Researcher: The target is a DUF5606 domain-containing protein from Bacteroidota, possibly just one domain of it, and the binder is a 63-residue minibinder.

Target sequence: MEVKLKELLAISGYSGLFKFISQARQGVIVESLVDGKRMHVPATAKVSALADIAVFTEAEEMPLKDVLKRIEALENGGPAINPKSDSKDIRAYFEKALPEFDKERVYTSDIKKILTWYNLLQEKGLLEILNQVDEEENQEQTDDKE

Starting binder: GPPDEDDAAILRAILRAIAENGRITESQFREIIRERRRELGSSFIDISIAFFLPIRDYLRRNQ

Computed backbone of the complex, before any changes:
């Protein structure tokens, strides 16, 4: 499965990450990044597109892809901390990766989601998509001028 | 956080843009999402899949 960061979704109530495949009559068809299987998701489901997520910092918000790159740099491409670790360990870990994160506006639950997504991408050998997204974002913006 | 209010605010912004311009582009849709996230001070915004993904896919395919 070819994976682009702009196509990755998190879906409430479903674990893992998904790629949008097509619209269906009463929802959508997505493909799981975990096992490659396609499934129908009802239209009432709530989603977050990873490309639209940004983490608050002391200055400007940081796009999720750049946060994931910080974790990759910290771990030299290895796995991050287990997201099920204690809250204080989770927050201390995230501060090492992104010292400037806004401690009051970024919840531990947000950090656990980010770590879970990082570990999934790392496990699947997909961390390289973090670098490819910059070029595709520029190309897509150019294509929108019509 | 409570996704219902985010859905409503995003929907209102989309409908306003359609009423003023007749349509909405993929980049305008994404900017509406980003602006709502900034207004709320939230890193994440959950929206209904019924509005978000089919619109993005349709606009990409027809542009």
């Amino acid at each position: 499965m070819e994976v682009k960061l702009k196509e990755l979704l998190a879906i409430s109530g479903y674990s893992g990450l998904f790629k949008f495949i097509s619209q269906a009559r009463q929802g959508v068809i997505v493909e799981s990044l975990v096992d490659g299987k396609r499934m129908h998701v009802p239209a009432t489901a709530k989603v977050s597109a990873l490309a639209d997520i940004a983490v608050f910092t002391e200055a400007e918000e940081m796009p999720l892809k750049d946060v994931l790159k910080r974790i990759e740099a910290l771990e030299n491409g290895g796995p991050a901390i287990n997201p099920k670790s204690d809250s204080k360990d989770i927050r201390a870990y995230f501060e090492k990766a992104l010292p400037e994160f806004d401690k009051e506006r970024v919840y531990t639950s947000d950090i656990k989601k980010i770590l879970t997504w990082y570990n999934l991408l790392q496990e699947k050998g997909l961390l390289e998509i973090l670098n490819q997204v910059d070029e595709e974002e520029n190309q897509e913006q150019t294509d929108d001028k019509e | 956080g409570p996704p219902d209010e985010d859905d409503a605010a995003i929907l209102r912004a989309i409908l306003r843009a359609i009423a003023e311009n007749g349509r909405i582009t993929e980049s305008q849709f994404r900017e509406i999402i980003r602006e709502r996230r900034r207004e709320l001070g939230s890193s994440f915004i959950d929206i209904s899949i019924a509005f978000f993904l089919p619109i993005r896919d349709y606009l990409r395919r027809n542009q």

What is the site like?

Modeller: It includes the target's strand and loop residues from P42 to F56, along with hydrophobic side chains such as L9, F20 and W117 and charged ones such as K6, E7, E61 and D110. Every structure and outcome we discuss is a computational prediction, not a measurement.

Researcher: The starting design is our incumbent, the best so far. What does F44W, in a binder loop, do?

Modeller: It is expected to make little difference, so the incumbent stays. The starting design has no reliable placement on the target, whereas in this mutant W44 rests against the target's I53, D110, K113 and W117. The larger ring finds room there without bringing an overall advantage.

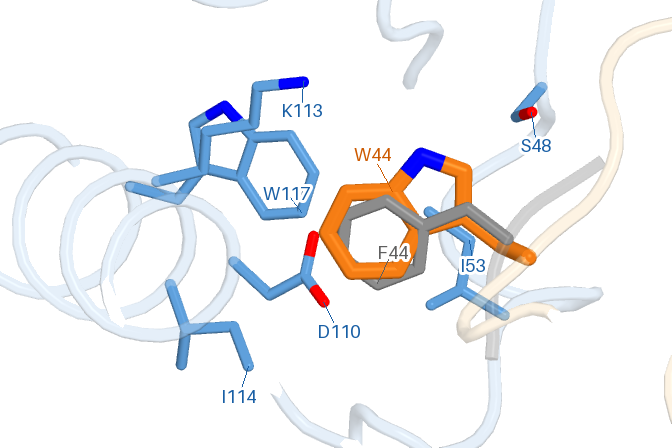
F44W near target I53, D110, K113 and W117, with the old side chain in gray, the new one in orange and target residues in blue. Only one of the repeated predictions is pictured each time, with dashes for its possible hydrogen bonds; the text goes by what most predictions agree on, which may be fewer bonds.

Researcher: And I47H, in the same loop?

Modeller: That is expected to hurt, and I47 stays. A hydrophobic side chain becomes a more polar ring, but neither design docks convincingly, so contacts cannot explain the loss.

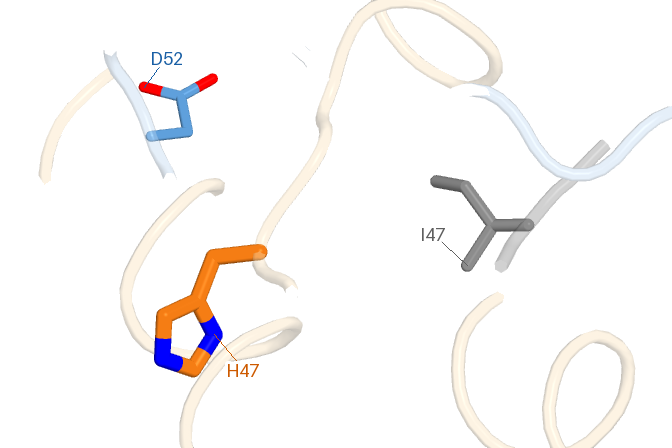
I47H near target D52, with the old binder laid onto the new pose.

Researcher: What about a small polar residue in that loop, F44N?

Modeller: No real change is expected, and F44 is retained. The binder's placement is uncertain with either ring or amide, so this says little about what the position prefers.

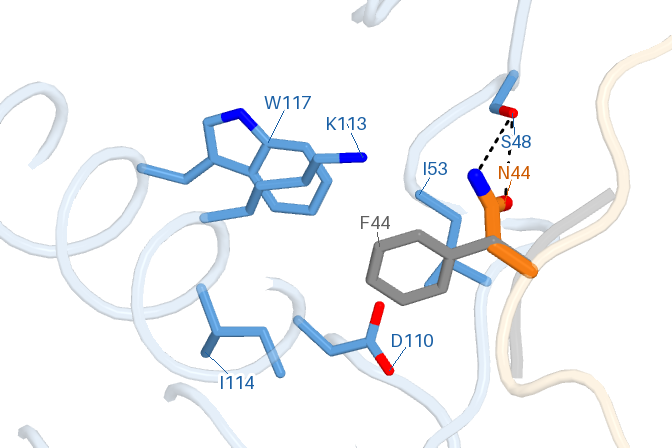
F44N with target S48, I53, D110, K113 and W117.

Researcher: How does D57V, in the binder's third helix, fare?

Modeller: It is expected to hurt and is dropped. There are no dependable contacts to compare. Valine removes a charge and branches close to the backbone, which can be awkward in a helix, but that reason is only a guess.

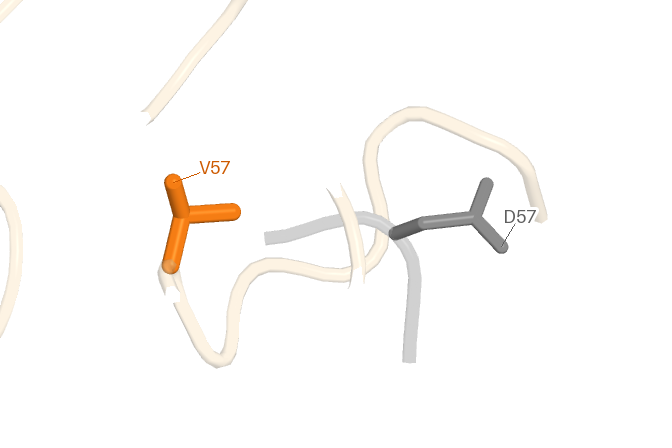
D57V, with the old binder laid onto the new pose and no target residue close enough to draw.

Researcher: What happens with Q63G, at the binder's C-terminus?

Modeller: The mutation looks neutral, leaving the incumbent in place. Glutamine's contacts cannot be read from the unsettled starting design, and the glycine makes no consistent contact with the target.

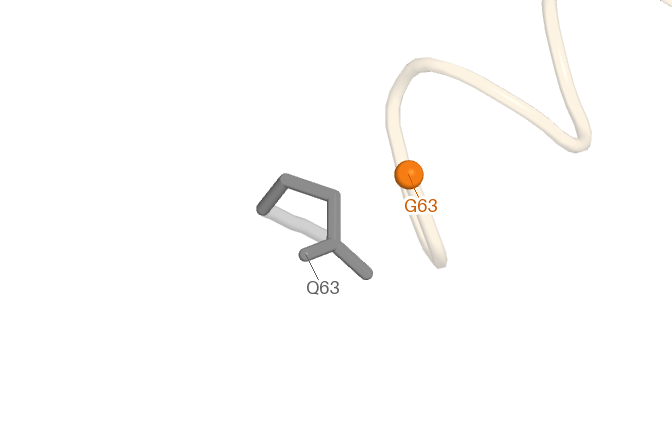
Q63G, with the old binder superimposed on the new pose and no target residue within drawing range.

Researcher: I49R/Q63K adds positive charges to the third helix and the terminus. What is the result?

Modeller: Together they are expected to hurt, so neither is kept. Neither mutant nor incumbent has a trustworthy pose. Losing the hydrophobic I49 might matter, but the two mutations cannot be separated here.

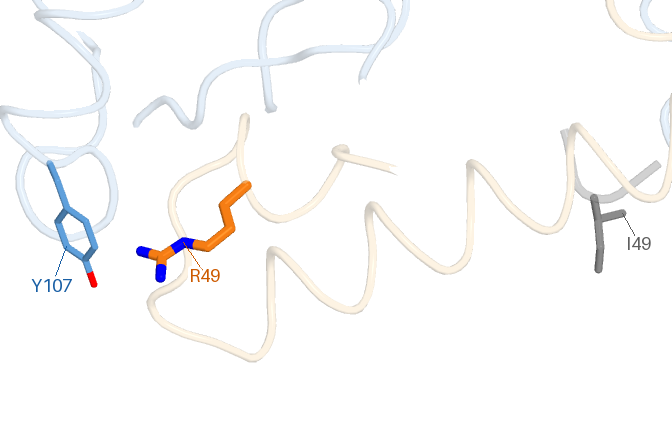
I49R near target Y107, with the old binder laid onto the new pose.

Researcher: And removing a positive charge late in the third helix, with R61V?

Modeller: Predicted binding stays about level, and R61 remains. The binder still has no well-defined position on the target.

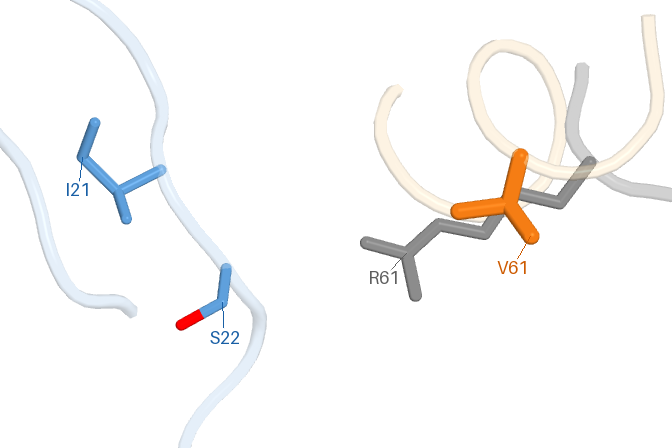
R61V with target I21 and S22.

Researcher: What about the same substitution in the second helix, R37V?

Modeller: This one is expected to hurt, so R37 stays. A long, charged side chain gives way to a short, hydrophobic one, but with both poses uncertain I cannot point to a lost contact.

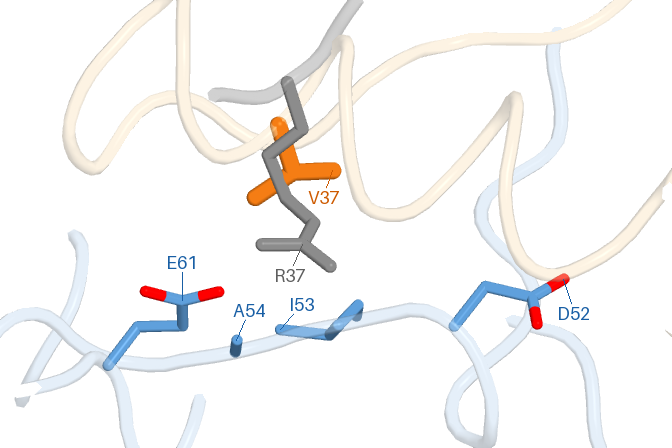
R37V with target D52, I53, A54 and E61.

Researcher: Back in the loop, what does S43Q do?

Modeller: It is expected to help, and this mutant becomes the incumbent. Where the serine design had no settled pose, Q43 makes a backbone-to-backbone hydrogen bond with the target's A54 and lies against A54, V55, F56 and V106. It also hydrogen bonds to the target's D110 and to the backbone of F56 and R105. Glutamine reaches farther than serine, and its amide both donates and accepts hydrogen bonds, which plausibly lets it anchor the loop.

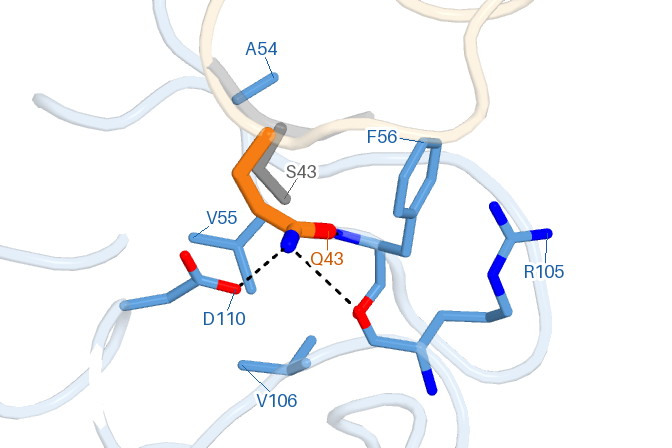
S43Q among target A54, V55, F56, R105, V106 and D110.

Researcher: With Q43 carried forward, how does R37Y/F52K, in the second and third helices, compare?

Modeller: It is expected to hurt badly and is discarded. In the incumbent, R37 forms a salt bridge with the target's E61, hydrogen bonds to the backbone of D52 and touches A54. The binder's F52 covers a hydrophobic patch of target L9, V47 and A49. The mutant no longer docks reliably. Tyrosine cannot replace the salt bridge, and lysine would put a charge on a nonpolar surface, so either or both could be responsible.

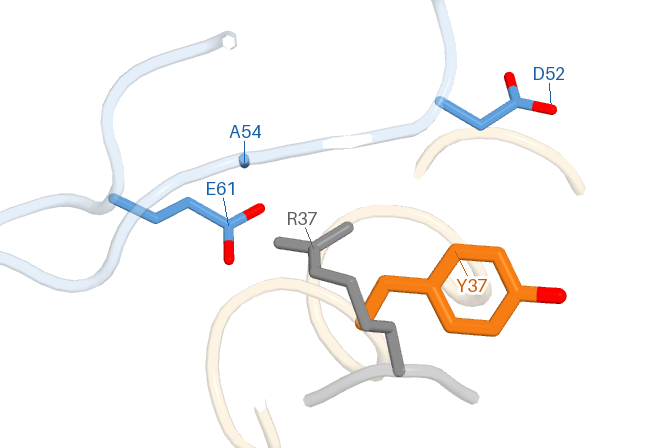
R37Y near target D52, A54 and E61, with the mutant laid onto the earlier design's pose.

Researcher: What if the loop's ring gains a hydroxyl, F44Y?

Modeller: That comes out roughly even, so F44 stays. Phenylalanine sits against the target's I53, D110, K113 and W117. Tyrosine keeps I53 and K113, adds S48 and hydrogen bonds to K113, but gives up the others. The binder's Q43 also trades packing against target A54 and V55 for D110. The gains and losses may simply cancel.

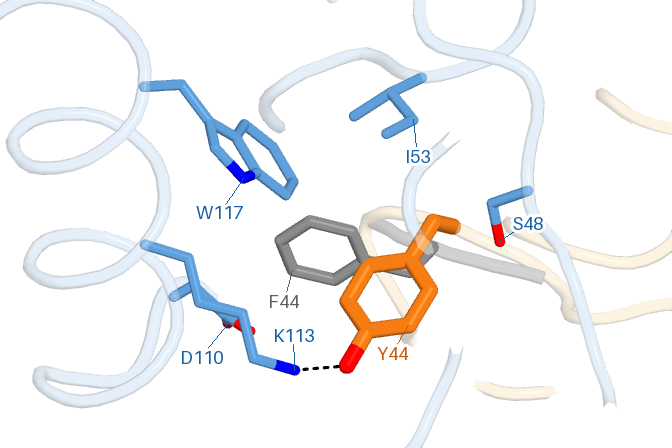
F44Y with target S48, I53, D110, K113 and W117.

Researcher: And trimming its neighbour, with I45V?

Modeller: Valine is expected to help, and it joins Q43 in the incumbent. Both residues make the same hydrogen bond from their backbone to the target's S48, so the contacts do not explain why the smaller side chain is favored.

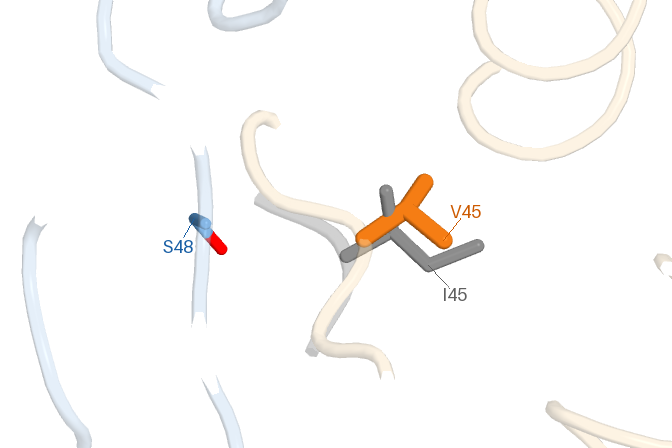
I45V beside target S48.

Researcher: How about I47M, further along the loop?

Modeller: This too is expected to help, and it is carried forward. Either residue pairs its backbone with that of the target's V47. Elsewhere, the binder's R38 loses a salt bridge to target E61, and V45 loses its hydrogen bond to target S48, so the gain is not evident in the contacts. Perhaps the flexible, unbranched methionine lets the loop sit more comfortably than isoleucine or the histidine ring does.

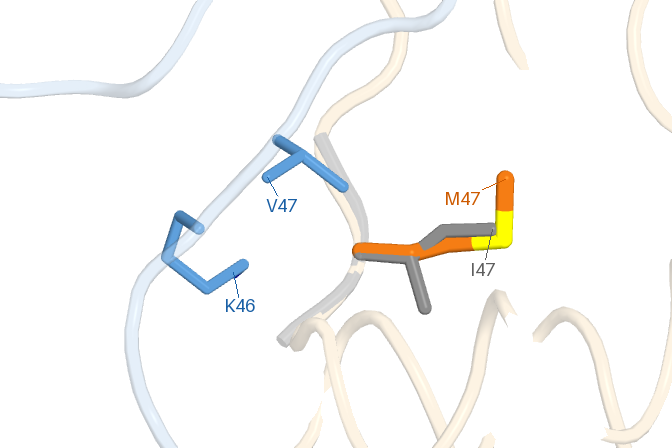
I47M beside target K46 and V47.

Researcher: F29Y/F52W changes aromatic residues in the second and third helices. What is predicted?

Modeller: The pair is expected to help, giving a new incumbent. The binder's F29 only grazes the target's D52, while Y29 presses against it and hydrogen bonds to it, as suits a hydroxyl near an aspartate. The binder's W52 keeps phenylalanine's contacts with target L9, V47 and A49, and its larger ring also reaches F20.

Elsewhere, binder D4 meets target K46, binder I33 meets target D52, and binder E26 forms a salt bridge with target K6. Packing is lost between binder D46 and target K46, and between binder I49 and target V41 and A45. Both mutations make chemical sense, but neither appears alone, so the credit belongs to the pair.

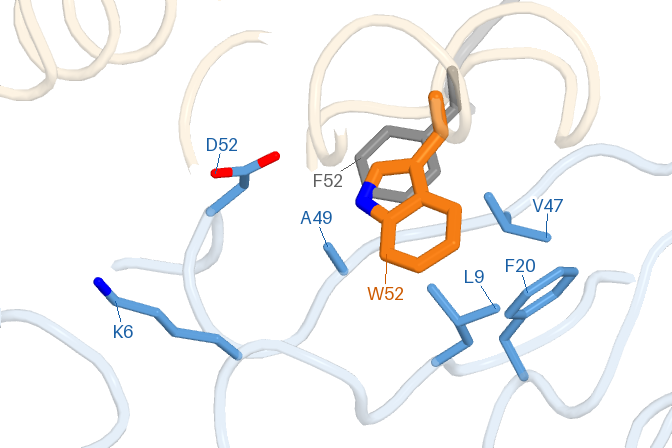
F52W with target K6, L9, F20, V47, A49 and D52.

Researcher: What does S48P do, just before the binder's third helix?

Modeller: It is expected neither to help nor to hurt, and serine stays. The residue's contact moves from target T44 to K46, and the binder's D7 replaces D4 and D6 as that lysine's salt-bridge partner. Binder R34 gains a salt bridge to target E60, and binder R37 now touches target F56. The contacts seem to be rearranged with no net benefit.

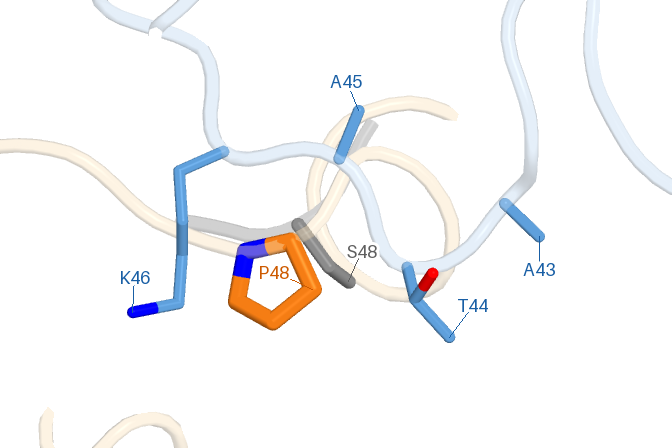
S48P alongside target A43, T44, A45 and K46.

Researcher: And restoring isoleucine in the loop, M47I?

Modeller: The reversal is expected to hurt, so M47 is kept. The backbone hydrogen bond to target V47 survives, and binder I49 regains contact with target V41. However, the binder's D4 packing and D6 salt bridge with target K46 disappear, as does the hydrogen bond from Y29 to target D52. Methionine beats isoleucine in both backgrounds, possibly through an indirect effect on how the binder sits.

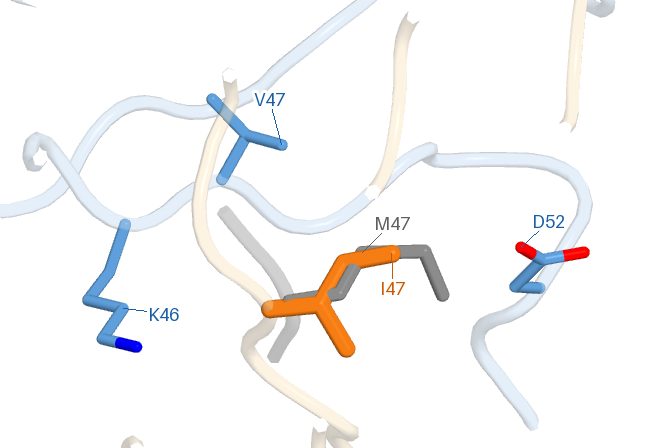
M47I with target K46, V47 and D52.

Researcher: Which design is best overall?

Modeller: The one carrying F29Y/S43Q/I45V/I47M/F52W. It is predicted to be far better than the starting design, and its interface is modelled with confidence.

Final binder: GPPDEDDAAILRAILRAIAENGRITESQYREIIRERRRELGSQFVDMSIAFWLPIRDYLRRNQ

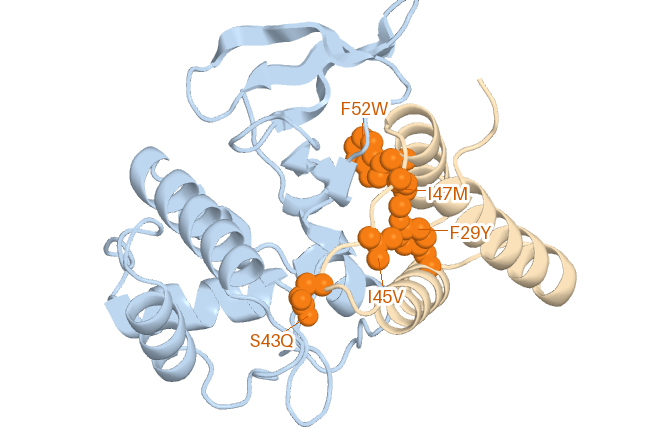
The whole final complex, with the target in pale blue, the binder in pale orange and side chains that differ from the start as orange spheres.

Researcher: So what does this target want from a binder?

Modeller: The predictions favor a binder that pairs with the target's backbone: binder Q43 with target A54, M47 with target V47, I49 with target A43 and A45, and A50 with target A43. In the binder's loop, they favor glutamine at 43 for its reach and hydrogen bonds, and valine at 45 and methionine at 47 for less clear reasons. F44 covers the target's surface around I53 and W117, and no replacement tried improves on it.

They also favor hydrophobic side chains on the third helix, where I49, W52 and L53 together cover the target's L9, F20, V28, V47 and A49. Polar partners surround that patch. Binder Y29, favored jointly with W52, hydrogen bonds to target D52. The binder's R37 and R38 pair with target E61, R56 and R60 with target E7, D4 and D6 with target K46, and E26 with target K6, though most of these charges are untested by mutation.

The predictions argue against histidine or a return to isoleucine at binder position 47, valine at 37 or 57, and the combination I49R/Q63K. They argue most strongly against giving up R37 while placing a lysine at 52, where the target offers a hydrophobic surface.